The surface that this nanobody covers is built mainly from beta strands, edged by loops and short stretches of helix, and mixes nonpolar side chains with charged ones. It belongs to the small subunit of assimilatory nitrite reductase (NAD(P)H) from Pseudomonadota. All structures and binding outcomes here are computed, and none is measured.

The target sequence: MKDWTAVCSLDELPRLGARRVARARGMPVALFRTGDDRVFALLDRCPHKGGPLSQGIVYGDGVACPLHNQTISLADGHARAPDEGCTPTFACKLEDGRVWLDAEELAAKALDLQAPVAGPCAKAQA

The starting nanobody: QVQLQESGGGLVMTGGSLRLSCAVSGRLSSPSTMAWFRQAPGKEREFVSGMLWGVEITYSADSVKDRFTISRDKTKNTVYLQMNSLKPEDTAVYYCAALEEFILEPTTDPDEYDYWGQGTQVTVSS

Here is the predicted structure of the unmutated complex.
């Protein structure tokens, strides 16, 4: 079996909004639902001053940080130009009306408050 | 604010049945997890049964899992506890509890739940 874990149904996520997924270790993960019902998962922490992205404003395929107006792309976690920075993403899928996250990533990815990067992202041409 | 309202408690003979209800109202549009706990006089509050809401995964304490069944009504944000084959040791105040954040593992720890109802008394007489 793949390491996917079911977190919620799609209708539990507000359209153009987010809900938090608590982890036993590490920062919460923010689950986002776009206006056209795509789903994305980011660490619930903005790369510059750590604002909770789950409280941000979802526009199209991005989220504006509630503290500093920085917009983060939901697909790759990168700040939109001219801002720099990125926040970790989590593999996320919508299948059979359920939202799934990768259980290995939930257990091990981005456990440290320093996981967001304020400067240039490692994968610049993604 | 979030409000949980239990109902359905009362006095019943050994071997009888009761159905408890818990309705969620207020600003929490949809709980992520709902659970029943109980507390007998002089004892700690103990987990009875719970449900991960959107995916409808249920879990119950070993002492009740063959006799108690948790279920829900999506349209009313209401969870039910059907209690069959009641015993005097089931006598307790039964509490409904809810989580707003999604969780990845079932929790039986009352300290992990955010919102609580007022409780409803269940008394099982010999």
């Amino acid at each position: 079996m793949k390491d996917w874990t079911a977190v919620c149904s799609l209708d539990e996520l507000p359209r153009l909004g987010a809900r938090r997924v608590a982890r036993a270790r590490g920062m919460p993960v923010a689950l986002f639902r776009t206006g056209d019902d795509r789903v994305f998962a980011l660490l619930d922490r903005c790369p510059h001053k750590g604002g909770p992205l789950s409280q941000g404003i979802v526009y199209g395929d991005g989220v504006a940080c509630p503290l500093h107006n920085q917009t983060i792309s939901l697909a790759d976690g990168h700040a939109r130009a001219p801002d720099e920075g990125c926040t970790p993403t989590f593999a996320c899928k919508l299948e059979d009306g359920r939202v799934w996250l990768d259980a290995e990533e939930l257990a091990a990815k981005a456990l440290d408050l320093q996981a967001p990067v304020a400067g240039p992202c490692a994968k610049a041409q993604a | 604010q979030v409000q949980l309202q239990e109902s359905g408690g009362g006095l019943v003979m050994t071997g009888g049945s009761l159905r408890l209800s818990c309705a969620v109202s207020g600003r929490l549009s949809s709980p992520s997890t709902m659970a029943w706990f109980r507390q007998a006089p002089g004892k700690e509050r103990e987990f009875v049964s719970g449900m991960l809401w959107g995916v409808e995964i249920t879990y119950s304490a070993d002492s009740v899992k063959d006799r108690f069944t948790i279920s829900r009504d999506k349209t009313k944000n209401t969870v039910y506890l059907q209690m069959n084959s009641l015993k005097p040791e089931d006598t307790a105040v039964y509490y409904c509890a809810a989580l707003e954040e999604f969780i990845l593992e079932p929790t039986t720890d009352p300290d992990e739940y955010d919102y609580w109802g007022q409780g409803t008394q269940v008394t099982v007489s010999s």

Each round mutates the working design, the best binder so far.

Round 1 puts aspartate in place of Ser30, a CDR1 residue that shares a backbone hydrogen bond with the target's Arg19. The aspartate form is predicted to grip less tightly and is dropped. Asp30 only grazes Arg19, so the opposite charge apparently fails to make up for the lost bond.

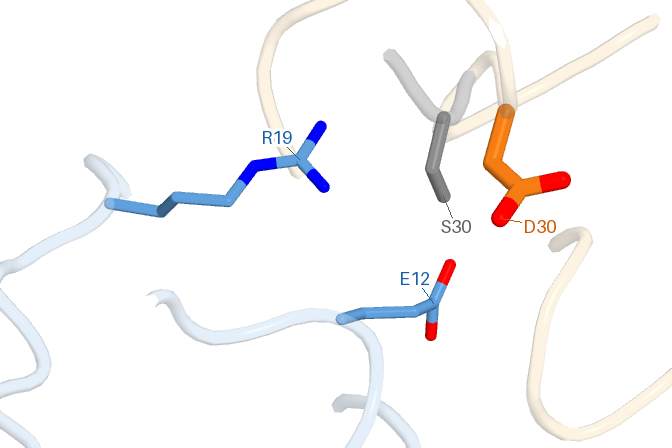
Aspartate (orange) in place of Ser30 (gray), with target residues Glu12 and Arg19 in blue. Each close-up shows one of several predicted models, with close polar atoms joined by dashes; the text goes by what most predictions agree on, which may be fewer bonds.

Round 2 tries arginine in place of Ser32, in CDR1, which brushes the target's Glu12 and Arg19. Under this mutation, modelled binding is worse, and serine stays. Arg32 lies near the like-charged Arg19, and repulsion may explain why the binder's Ser30 and Glu100 lose their hydrogen bonds to that residue.

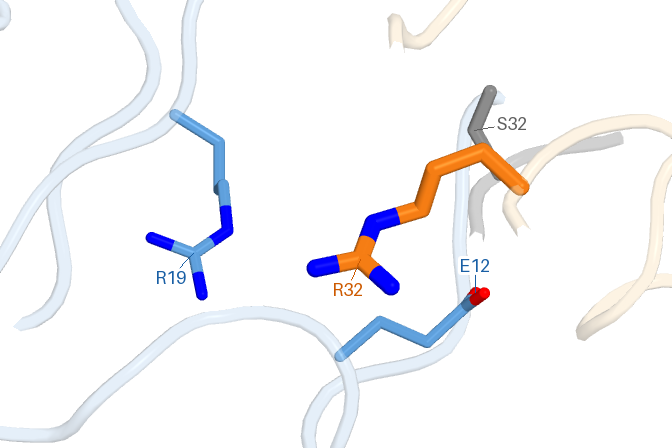
Arginine in place of Ser32, with the target's Glu12 and Arg19.

Round 3 sets histidine in place of Trp53, a CDR2 residue in light contact with the target's Glu12. Predicted affinity is severely compromised, and tryptophan is retained. The variant cannot be placed reliably on the target. So slight a contact does not explain the loss, though tryptophan may help shape its loop.

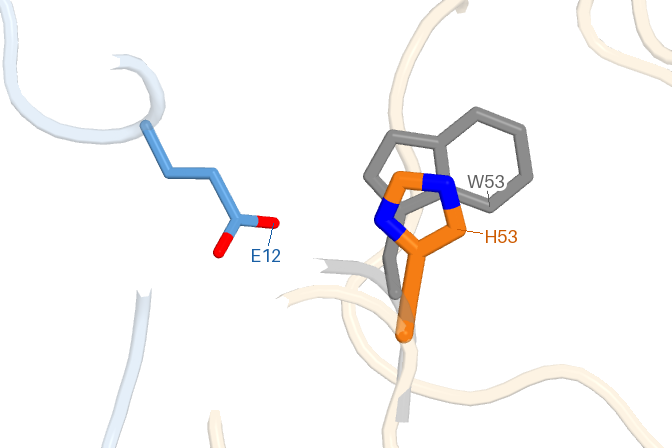
Histidine in place of Trp53, with the target's Glu12.

Round 4 puts glutamine in place of Phe102. This CDR3 ring nestles among the target's Val7, Cys8, Glu12, Leu13, Arg19, Val21 and Leu31, while its backbone pairs with that of Arg20 and Ala22. The prediction is a far worse binder, which is discarded. No dependable pose emerges, probably because a polar amide is a poor filling for a largely hydrophobic pocket.

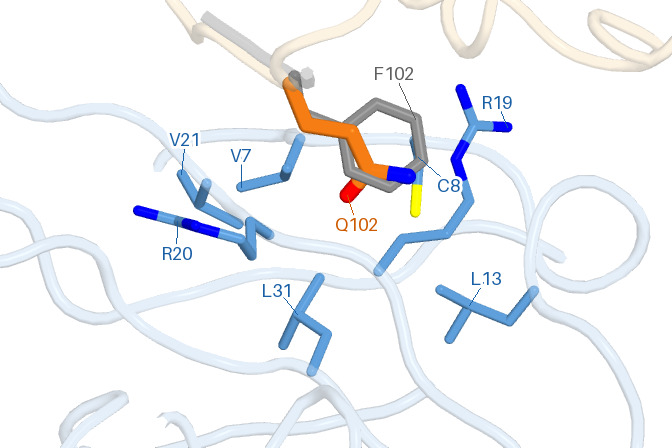
Glutamine in place of Phe102, overlaid on the earlier pose among target residues including Val7, Leu13, Val21 and Leu31.

Round 5 combines histidine in place of Ser32 with asparagine in place of Val55. The serine skims the target's Glu12 and Arg19; the valine, in CDR2, rests on the target's Cys8 and Arg98, with a backbone hydrogen bond to the latter. This form is expected to grip far less tightly, and neither mutation is kept. Its position on the target is uncertain. Added bulk at 32 or added polarity at 55 could be responsible.

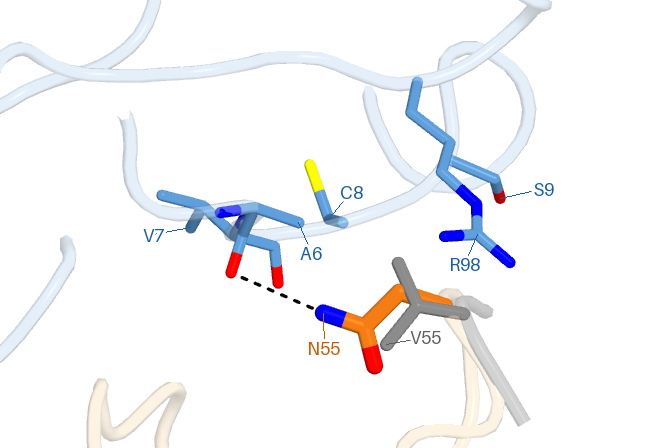
Asparagine in place of Val55, with the target's Ala6 through Ser9 and Arg98.

Round 6 pairs tryptophan in place of Phe102, the pocket residue, with leucine in place of Ile103, which just reaches the target's Ala22. Under these mutations, computed binding is much worse, and both are set aside. No trustworthy pose is found. The larger ring may fit poorly, but this round cannot separate its effect from the leucine's.

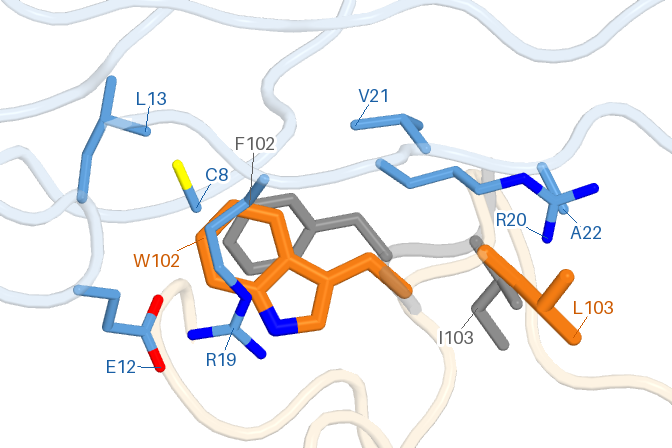
Tryptophan in place of Phe102 and leucine in place of Ile103, with target residues including Cys8, Leu13, Val21 and Ala22.

Round 7 tries histidine in place of Ser30 and lysine in place of Ser32, the serines that respectively bond to and brush the target's Arg19. Predicted affinity is compromised, so both serines remain. His30 has no lasting contact, and Lys32 only grazes the target's Glu12. CDR2 gains some packing, but the binder's Gly54 and Glu100 lose their hydrogen bonds. Larger, more basic side chains seem ill suited beside Arg19.

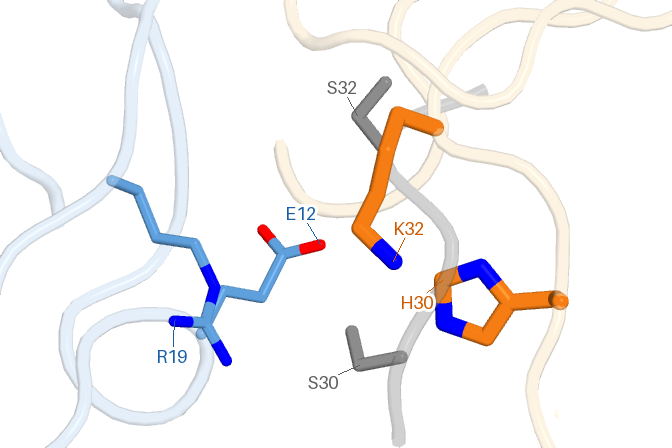
Histidine in place of Ser30 and lysine in place of Ser32, with the target's Glu12 and Arg19.

Round 8 sets leucine in place of Val55 and threonine in place of Ile57, both in CDR2. The valine lies against the target's Cys8 and Arg98, while the isoleucine has no regular partner. The prediction is a better binder, and it becomes the working design. Leu55 loses the hydrogen bond to Arg98 but keeps the packing and extends it to the target's Ala6 and Val7. Thr57 stays unengaged. Wider nonpolar coverage of the strand is a plausible cause, although neither mutation is tested alone.

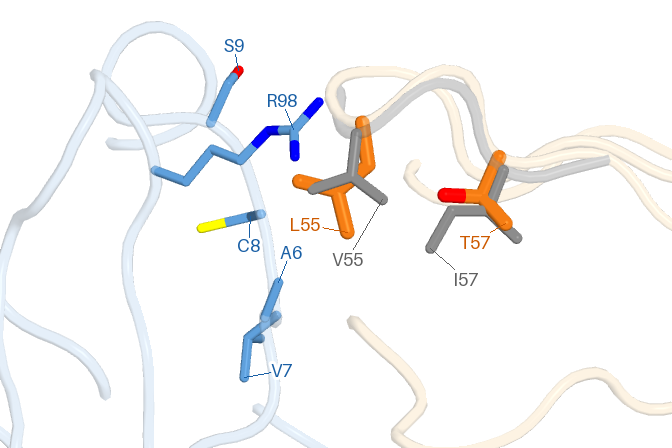
Leucine in place of Val55 and threonine in place of Ile57, with the target's Ala6 through Ser9 and Arg98.

Round 9 puts lysine in place of Gly54, a CDR2 residue with a backbone hydrogen bond to the target's Glu12. The lysine form is predicted to grip much less tightly, and glycine stays. Lys54 leans on the target's Ser9 and Glu12 and forms a salt bridge with Asp11, but the hydrogen bond disappears, as does that of the binder's Ser30. Making room for a side chain probably disturbs how the binder sits.

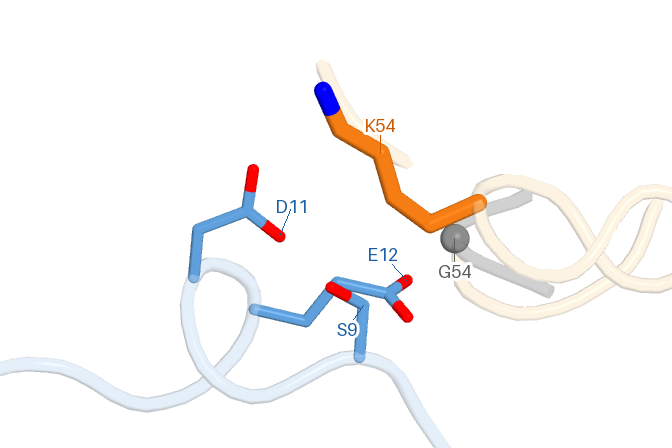
Lysine in place of Gly54, with the target's Ser9, Asp11 and Glu12.

Round 10 tries leucine in place of Ser29, a CDR1 residue with no consistent target contact. Under this mutation, modelled binding is better, and the leucine joins the working design. Leu29 settles against the target's Pro14. This nonpolar contact appears to outweigh the loss of the hydrogen bond between the binder's Ser30 and the target's Arg19.

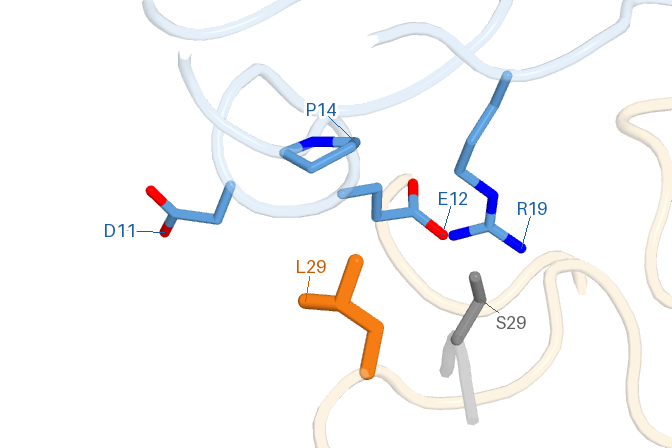
Leucine in place of Ser29, with the old binder overlaid on the new pose near the target's Asp11, Glu12, Pro14 and Arg19.

Round 11 combines lysine in place of Leu52, in CDR2, with alanine in place of Glu101, in CDR3. The leucine has no steady partner, and the glutamate lies against the target's Arg20 in a salt bridge. Predicted affinity is improved, and both mutations are carried forward. Lys52 grazes the target's Ala6, and Ala101 still rests on Arg20 without the bridge. The binder's Ser30 regains its hydrogen bond, while its Leu104 trades the target's Val21 for Thr5 and Ala103. The gain may come from this resettling, but cannot be assigned to either mutation.

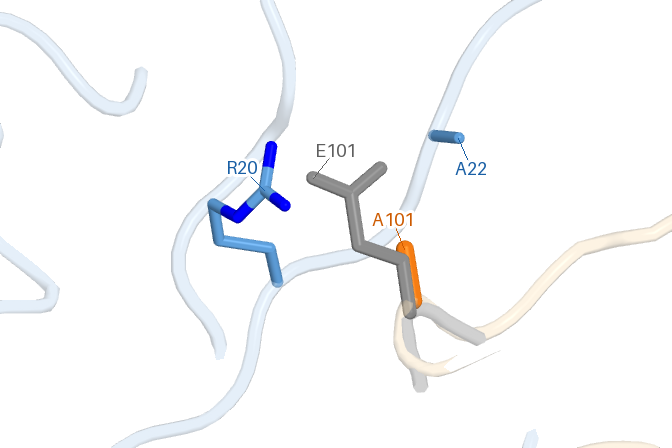
Alanine in place of Glu101, with the target's Arg20 and Ala22.

Round 12 pairs phenylalanine in place of Pro31 with tyrosine in place of Leu104. The CDR1 proline skims the target's Glu12 and Arg19, and the CDR3 leucine sits against its Thr5, Ala103 and Leu106. The prediction is a far worse binder, and the pair is dropped. Phe31 touches as lightly as proline does, while Tyr104 keeps only Leu106. Tyrosine may be too bulky here, or CDR1 may depend on proline's stiffness.

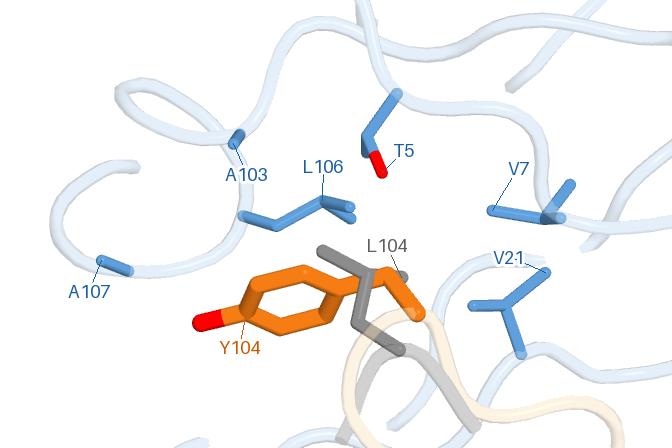
Tyrosine in place of Leu104, with target residues including Thr5, Ala103 and Leu106.

Round 13 sets tryptophan in place of Phe102 on its own, in the pocket lined by target residues such as Val7, Leu13 and Val21. The tryptophan form is expected to grip far less tightly, so phenylalanine stays. Trp102 loses contact with Val7 and Leu13 and the backbone pairing with the target's Arg20. The binder's Ser30 and Glu100 also lose their hydrogen bonds. Taken with the glutamine result, this suggests a pocket that selects for size as well as nonpolar character.

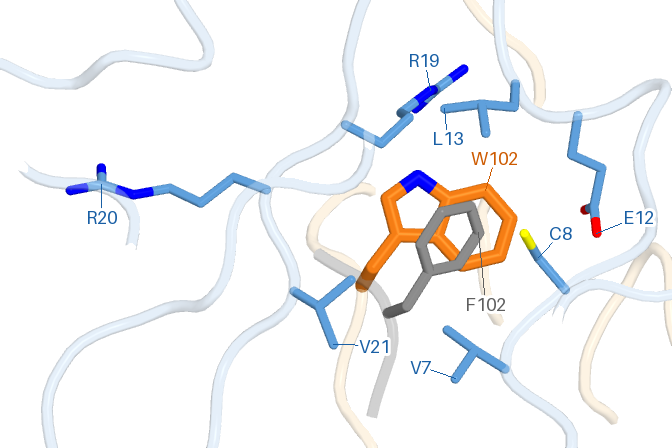
Tryptophan in place of Phe102, with target residues including Val7, Leu13, Arg20 and Val21.

Round 14 puts tryptophan in place of Glu100, a CDR3 residue that now holds the target's Arg19 by both a backbone hydrogen bond and a salt bridge. Under this mutation, computed binding is worse, and glutamate is retained. Trp100 preserves the hydrogen bond but cannot form the bridge, so the charge pairing probably contributes here.

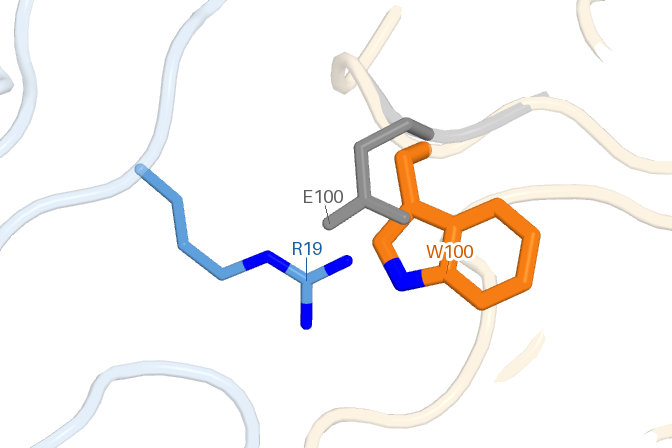
Tryptophan in place of Glu100, with the target's Arg19.

Round 15 tries glutamate in place of Asp109, a CDR3 residue with no lasting target contact. Predicted affinity is essentially unaltered, and the working design stands. Glu109 likewise finds no partner, and although the binder's Leu104 slips off the target's Thr5, a swap that preserves charge outside the interface seems to matter little.

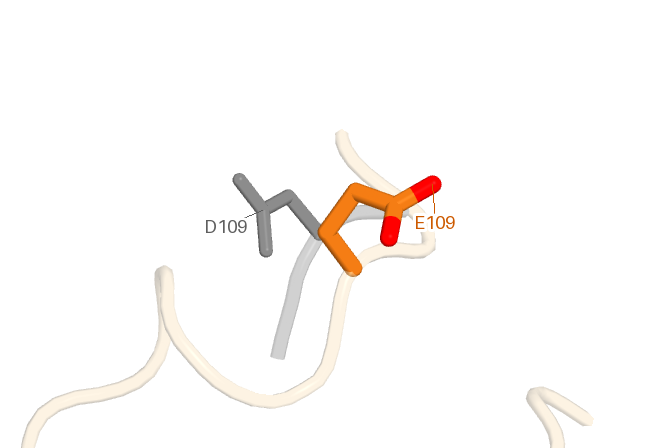
Glutamate in place of Asp109, with no target residue near enough to draw.

Round 16 sets tyrosine in place of Leu55, which covers the target's Ala6, Val7, Cys8 and Arg98. The prediction is a far worse binder, and leucine stays. The variant has no reliable pose, leaving no contacts to interpret. A moderate aliphatic side chain probably suits this patch better than a large ring or a polar group.

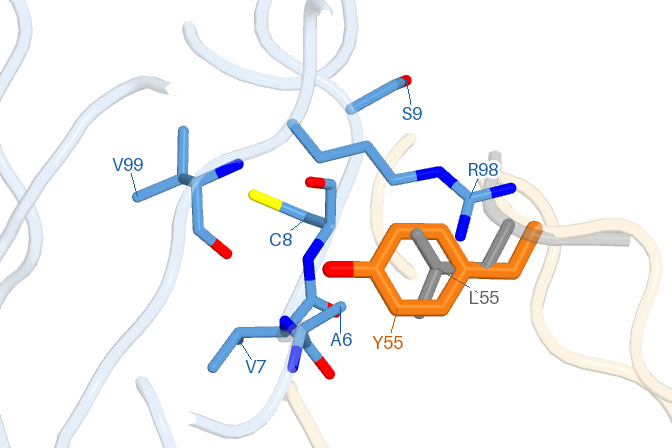
Tyrosine in place of Leu55, overlaid on the earlier pose with target residues including Ala6, Val7, Cys8 and Arg98.

The best design overall is that of round 11, which carries Leu29, Lys52, Leu55, Thr57 and Ala101. It is predicted to bind far better than the starting nanobody, and its interface is modelled with confidence.

Its sequence: QVQLQESGGGLVMTGGSLRLSCAVSGRLLSPSTMAWFRQAPGKEREFVSGMKWGLETTYSADSVKDRFTISRDKTKNTVYLQMNSLKPEDTAVYYCAALEAFILEPTTDPDEYDYWGQGTQVTVSS

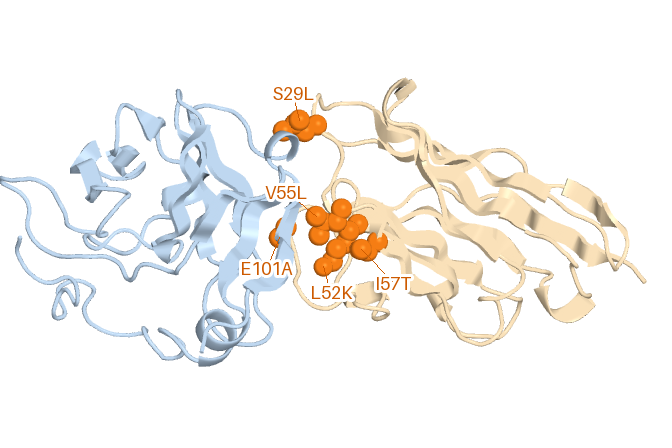
The whole final complex, with the target pale blue, the binder pale orange and the side chains that differ from the start as orange spheres.

Against this target, the predictions favor a binder anchored by Phe102, its ring in the hydrophobic pocket and its backbone paired with the target's Arg20 and Ala22. Around it they favor leucines: at 55 over the target's Ala6 to Cys8 and Arg98, at 104 against its Thr5, Ala103 and Leu106, and at 29 on its Pro14. Polar support comes from the binder's Gly54, bonded to the target's Glu12, and from Ser30 and an acidic Glu100, both engaging the target's Arg19. Alanine suffices at binder position 101, and Trp53 is best kept despite its slight contact. The predictions disfavor a larger or polar residue at 102, an aromatic ring at 55 and a long side chain at 54. They also disfavor bulky or basic residues at 32 and, less certainly, a polar group at 55 or rings larger than proline's at 31 and 104.